# A minibinder against a DUF3240 domain-containing protein

The surface covered by this binder was made of target helices and neighbouring loops, with strand residues to one side. It mixed aliphatic and aromatic side chains with acidic and basic ones. The target was a DUF3240 domain-containing protein from Betaproteobacteria, possibly one domain of a longer chain, and the binder was a helical protein of 80 residues.

Target sequence: MESALLTLNVPPALEEALVDWLLEQPHVQGFTSMQVYGHGSGASAMSVGEQVLGRQKRTQFMLHGEVSGLERLLQDLRQEYPRAGLHYFLSPVISAGPIAGESPE

Starting binder sequence: SAAVDRLLANPEFRESALQFIRRYAGDDLDGALSDPENVRRLRAGFYALAVEYGGGELDSDEVKELQERVIALFREEQRQ

Modelled complex:
């Protein structure tokens, strides 16, 4: 079973919706989020403030899991949120998990 | 907000937004809005329509305002 990291960039206007949606997915064990700026987007997609600064605010989610599960999640996102301005990277993961000791049993 | 006012003043945008909500509401708007998945899909759809019609990327408050105002317009048209 191969592990991957899904990095998902979401417009801030849709952050709350995507958090709620992700929490309802049965194979999503958890995720982290942070506020980032995207650079190089066309001016027509930017707010007035973003046009002055030359950057777009985005909420970036990171979640890991099995590649097959993350690919299904991406297919669901394509169906549920087409044209919502979502952008993703799917990256291989060498290893992931909690820092935990092995039981001597 | 000024961005939402401009979008709703555009009759092509207004008709597109009303047709979009009609697809999810059918004959039962209140039932459709009670499903959190439908509310999320509507919000994302209004965000996308605003970009398509040159309104730019609405912020969270603006897209919520747009959604509320389109729902109100839809209710008014159903009563007529």
């Amino acid at each position: 079973m191969e592990s991957a990291l899904l990095t998902l960039n979401v417009p801030p206007a849709l952050e709350e919706a995507l958090v709620d949606w992700l929490l309802e997915q049965p194979h999503v064990q958890g995720f982290t989020s942070m506020q980032v700026y995207g650079h190089g987007s066309g001016a027509s997609a930017m707010s007035v403030g973003e046009q002055v600064l030359g950057r777009q605010k985005r909420t970036q989610f990171m979640l890991h899991g099995e590649v097959s599960g993350l690919e299904r999640l991406l297919q669901d996102l394509r169906q549920e949120y087409p044209r919502a301005g979502l952008h993703y990277f799917l990256s291989p993961v060498i290893s992931a998990g909690p820092i935990a000791g092995e039981s001597p049993e | 907000s000024a961005a939402v006012d401009r979008l709703l003043a555009n009759p092509e945008f207004r008709e597109s937004a009303l047709q979009f909500i009609r697809r999810y509401a059918g004959d039962d708007l209140d039932g459709a809005l009670s499903d959190p998945e439908n509310v999320r899909r509507l919000r994302a759809g209004f965000y996308a329509l605003a970009v398509e019609y040159g309104g730019g990327e609405l912020d969270s408050d603006e897209v919520k305002e747009l959604q509320e105002r389109v729902i109100a317009l839809f209710r008014e048209e159903q009563r007529q």

All structures and effects described here were computed, by comparing predicted interfaces, and none was measured. Each mutant was made from the running best, initially the starting design, and compared with it.

## G56S

G56S was predicted to be harmless. Gly56, in a binder loop, had grazed target Ser44 and Ala45, and serine made similarly faint contact with target Ser44, Met46 and Ser47. Its hydroxyl gained no steady partner, and the edit was not kept.

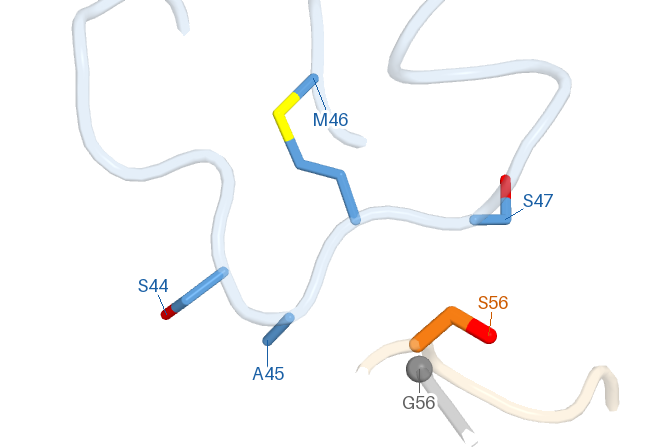
G56S beside target Ser44, Ala45, Met46 and Ser47, with the old side chain gray, the new one orange and target residues blue. Only one of the repeated predictions is pictured each time, with dashes for its possible hydrogen bonds; the text counts only contacts that most of the models share.

## A44L

A44L was predicted to weaken binding. Ala44, on the binder's fourth helix, had nestled against target Leu14 and Tyr81, whereas the mutant could not be placed reliably on the target. Leucine matched the nonpolar surroundings but was probably too bulky for so close an approach. Alanine stayed.

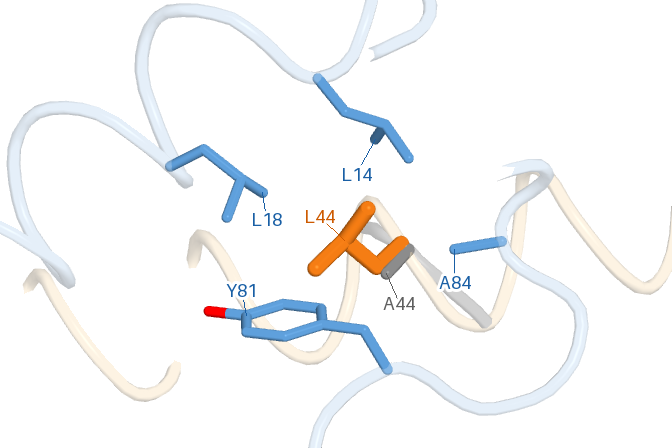
A44L laid onto the earlier design's pose, with target Leu14, Leu18, Tyr81 and Ala84.

## E57K + S60H

The pair E57K + S60H was predicted to be harmful. Glu57, in the binder loop, had formed a salt bridge with target Arg58 and a hydrogen bond with target Gln56, while lying against target Ala45 and near the like-charged Glu50. Binder Ser60, on the fifth helix, had only brushed target Ala13.

The mutant's position was uncertain. A lysine facing an arginine was a plausible cause, but the histidine could have contributed. Both edits were dropped.

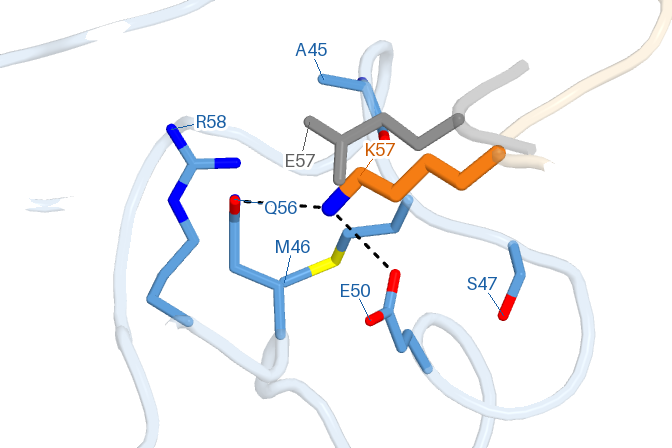
E57K with target Ala45, Met46, Glu50, Gln56 and Arg58.

## R43A

Binding was predicted to weaken with R43A. Arg43, on the binder's fourth helix, had made a salt bridge with target Glu16. Alanine had neither the reach nor the charge to do so, which may explain why no dependable arrangement emerged. Arginine was retained.

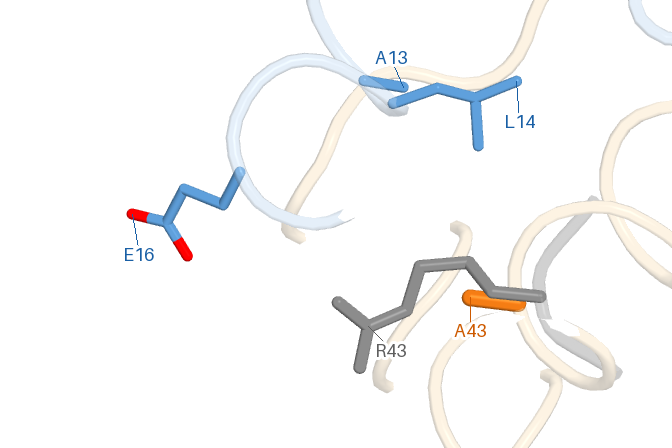
R43A with target Ala13, Leu14 and Glu16.

## Y47F

Y47F was predicted to strengthen binding. Before and after the edit, this ring on the binder's fourth helix rested on target Pro11, Ala13 and Leu14, so the contacts alone did not explain the gain. Possibly the tyrosine hydroxyl had paid a price for shedding water beside a nonpolar patch. The mutant became the running best.

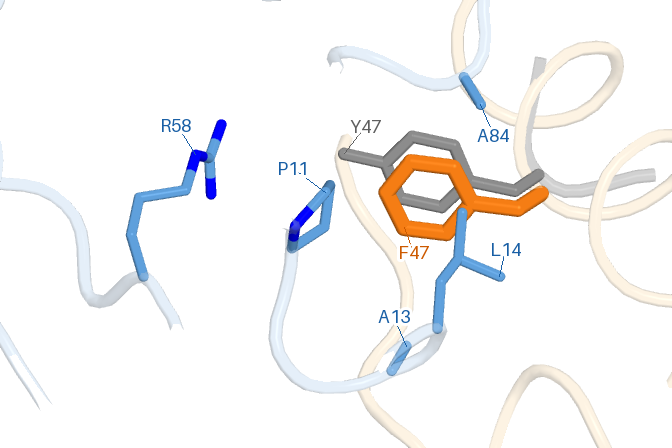
Y47F with target Pro11, Ala13, Leu14, Arg58 and Ala84.

## A48G

A48G was predicted to be harmless. The methyl group of binder Ala48, on the fourth helix, had leaned on target Arg83, and glycine kept only a slight touch. That packing apparently contributed little. The running best, still carrying only Y47F, was unchanged.

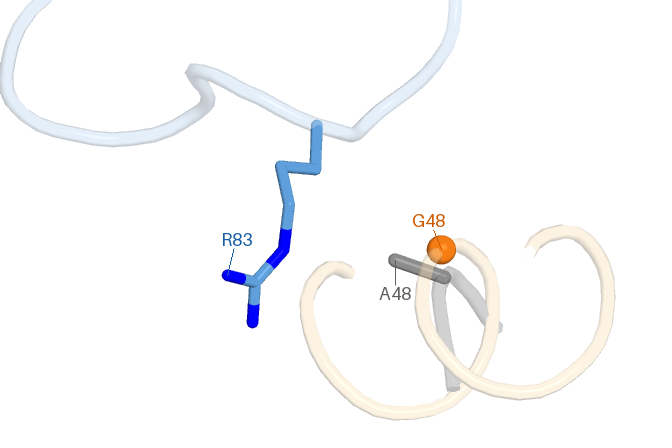
A48G beside target Arg83.

## E57Q

E57Q was predicted to weaken binding sharply. In the running best, binder Glu57 lay against target Met46 and paired with target Arg58; with glutamine, the binder had no well-defined placement. Since the two side chains are nearly the same shape, the negative charge was probably what mattered, in keeping with the earlier lysine mutant. Glutamate stayed.

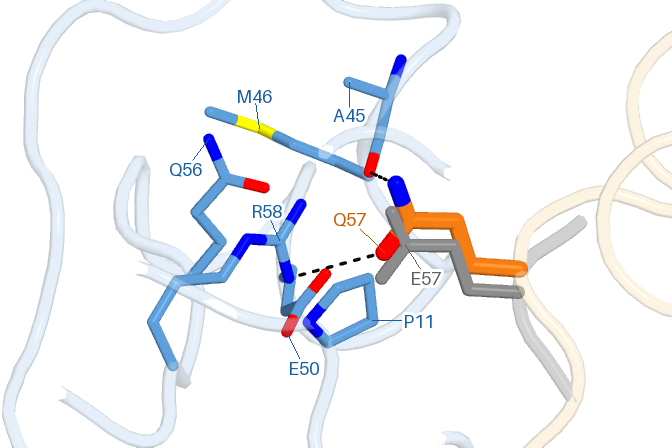
E57Q with target Met46, Glu50, Gln56 and Arg58.

## R43N

R43N was predicted to be very harmful. It replaced the binder arginine that bridged to target Glu16 with a short, neutral amide, and the modelled complex became unreliable. Like alanine, asparagine seemed unable to stand in for a long, positive side chain. It was discarded.

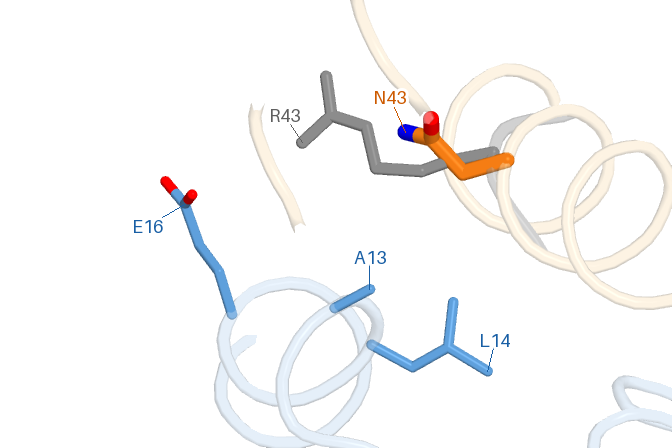
R43N with target Ala13, Leu14 and Glu16.

## A48D + G54I

Together, A48D + G54I were predicted to weaken binding greatly. Binder Ala48 had sat against target Arg83, while Gly54, in the binder loop, had no lasting target contact. An aspartate near an arginine might look attractive, but the mutant found no convincing fit. Either a crowded carboxylate or a branched residue in the loop could have been responsible, and neither edit was kept.

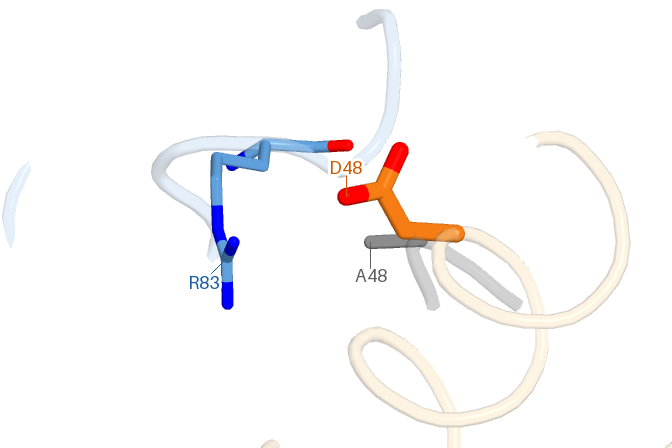
A48D beside target Arg83.

## D59K

The charge reversal D59K was predicted to be harmful. Binder Asp59, at the end of the loop, had only skimmed target Ala13, and the mutant's placement was doubtful. So slight a contact did not account for the loss, though the aspartate may have steadied the start of the binder's next helix. It was retained.

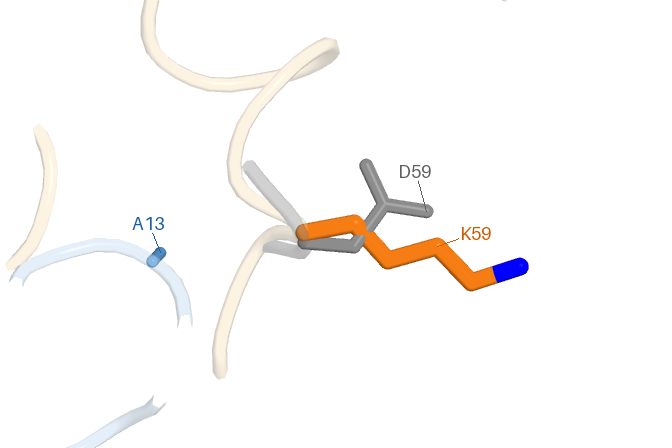
D59K beside target Ala13.

## G54L

G54L was predicted to leave binding essentially unchanged. Neither glycine nor leucine at this binder loop position held a contact with the target. The site thus tolerated some bulk, although this did not establish that the earlier isoleucine was tolerated too. The edit was not adopted.

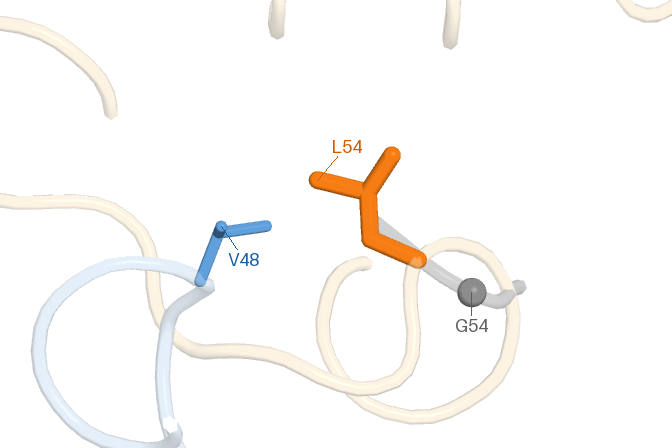
G54L with target Val48.

## R40K

Although it preserved the charge, R40K was predicted to be severely harmful. Arg40, on the binder's fourth helix, had stretched across target Ala17, Asp20 and Trp21 and formed a salt bridge with target Glu24. The lysine mutant could not be positioned with confidence. Arginine's longer reach and flat guanidinium group probably let it pack and pair at once, and it stayed.

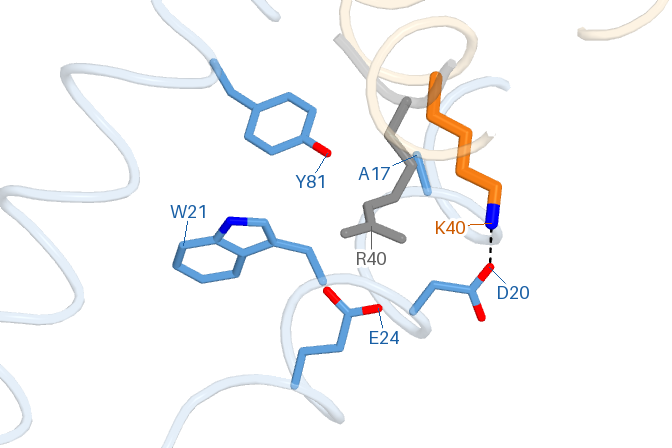
R40K with target Ala17, Asp20, Trp21, Glu24 and Tyr81.

## G56A

The predicted effect of G56A was neutral. Binder Gly56 had no persistent contact in the running best, and alanine just reached target Ser44, Ala45 and Met46. As with serine, a small side chain seemed to fit without adding anything useful, so the running best stood.

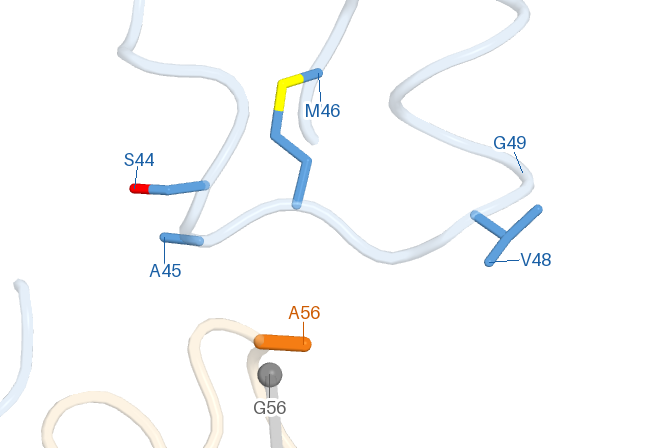
G56A with target Ser44, Ala45 and Met46.

## A44W + E52D

A44W + E52D was predicted to weaken binding. Where binder Ala44 had touched target Leu14 and Tyr81, tryptophan also reached target Ala17, Leu18, Leu77, Ala84 and Leu86. Further along the same binder helix, Asp52 formed a salt bridge with target Arg83, which Glu52 had scarcely met.

The richer contacts did not explain the loss. Strain from the large ring would agree with the A44L result, but the effects of the two edits could not be separated. Both were dropped.

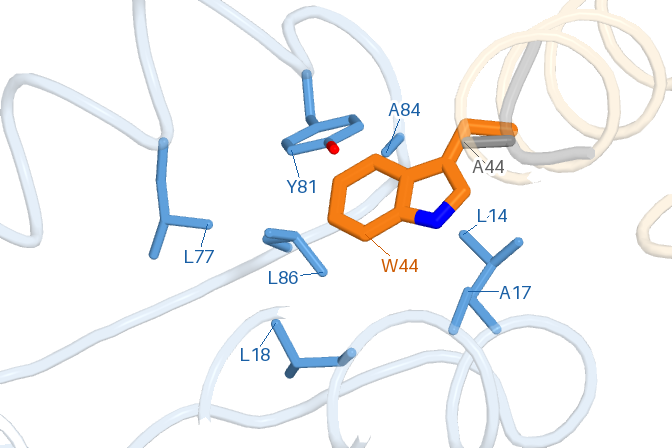
A44W among target Leu14, Ala17, Leu18, Leu77, Tyr81, Ala84 and Leu86.

## G56M

G56M was predicted to be harmful. Binder Gly56 had made no regular contact, and methionine left the binder without a trustworthy placement. Given that serine and alanine were tolerated, the longer side chain may have crowded the target or disturbed the loop. Glycine remained.

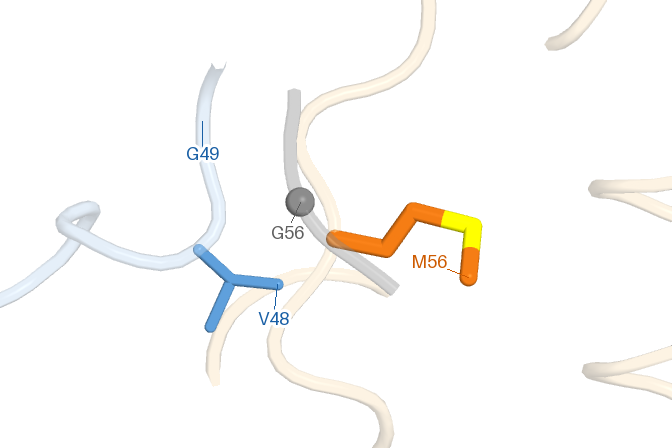
G56M laid onto the earlier design's pose, with target Val48 and Gly49.

## E37Q

E37Q was predicted to strengthen binding substantially. Glu37, on the binder's fourth helix, had held its negative charge close to target Glu80. Glutamine instead formed hydrogen bonds with target Glu80 and Tyr81. The amide probably both relieved repulsion and supplied a hydrogen-bond donor, with little change in shape. This mutant, carrying Y47F and E37Q, became the running best.

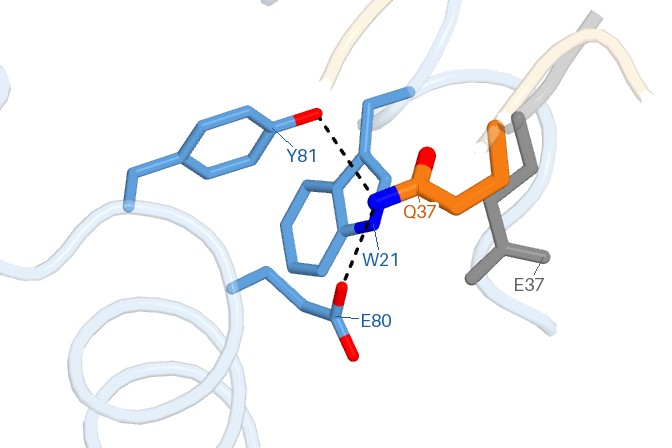
E37Q with target Trp21, Glu80 and Tyr81.

## G45D + A48G

The combination G45D + A48G was predicted to be helpful. On the binder's fourth helix, Gly45 had lacked a steady partner, whereas Asp45 made a salt bridge with target Arg83. Gly48 largely gave up alanine's contact with that arginine, and Phe20, on the binder's second helix, came to rest against it.

A48G alone had been neutral in an earlier design, which pointed toward the new salt bridge. However, G45D was never tried alone, and the glycine may have made room for the rearrangement. Both edits entered the running best.

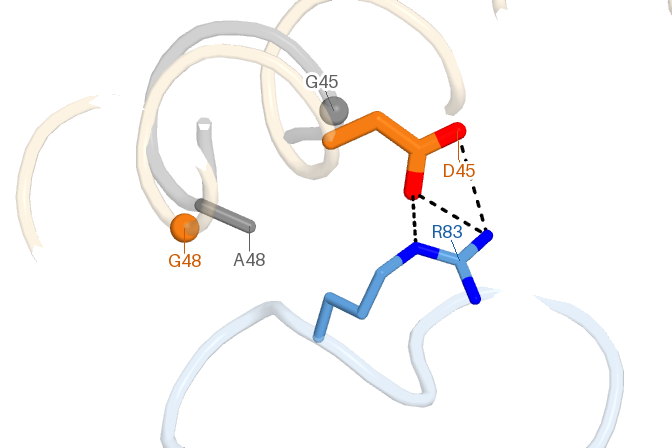
G45D + A48G with target Arg83.

## R40A + R43H

R40A + R43H was predicted to weaken binding markedly. Binder Arg40 had covered target Ala17, Asp20, Trp21 and Tyr81 and paired with target Glu24. Binder Arg43 by then only grazed target Leu14. The mutant had no reliable binding geometry. Losing the extensive Arg40 contacts was a likely cause, but earlier replacements at both positions had been harmful, so neither edit could take the blame alone. Both arginines stayed.

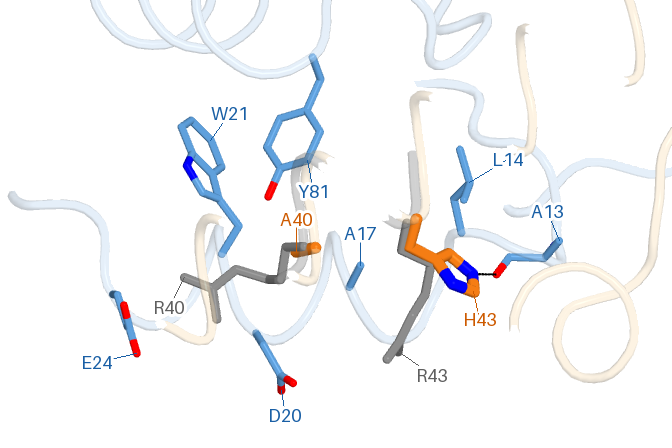
R40A + R43H with target Leu14, Ala17, Asp20, Trp21, Glu24 and Tyr81.

## The final design

The best design overall carried E37Q + G45D + Y47F + A48G. It was predicted to bind much more strongly than the starting design, and its interface was modelled with confidence.

Final binder sequence: SAAVDRLLANPEFRESALQFIRRYAGDDLDGALSDPQNVRRLRADFFGLAVEYGGGELDSDEVKELQERVIALFREEQRQ

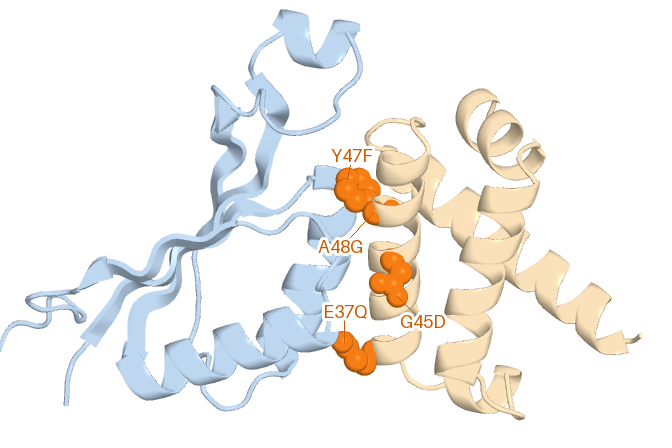
The whole final complex, with the target pale blue, the binder pale orange and side chains that differ from the start as orange spheres.

## What the target wanted from a binder

The predictions favored a binder whose fourth helix carried most of the interface. Its nonpolar centre was a small Ala44 against target Leu14 and Tyr81, with Phe47 over target Pro11, Ala13 and Leu14. Position 40 called for arginine, to lie across target Trp21 and its neighbours and reach Glu24, while position 37 was better served by a neutral amide than by an acid beside target Glu80.

Complementary charges surrounded this centre. Binder Glu57 paired with target Arg58, and binder Asp45, accompanied by Gly48 and Phe20, engaged target Arg83. Binder Arg41 and Lys64 bridged to target Glu80 and Glu16 respectively, though neither was tested by an edit. The predictions also favored keeping binder Arg43 and Asp59, despite their slight contacts when last examined.

The changes to avoid in the binder were bulk at position 44, methionine at 56, lysine at 59, loss of the negative charge at 57, and replacement of Arg43 or Arg40, the latter even by lysine. Small substitutions at 56 and leucine at 54 were tolerated but brought no predicted gain.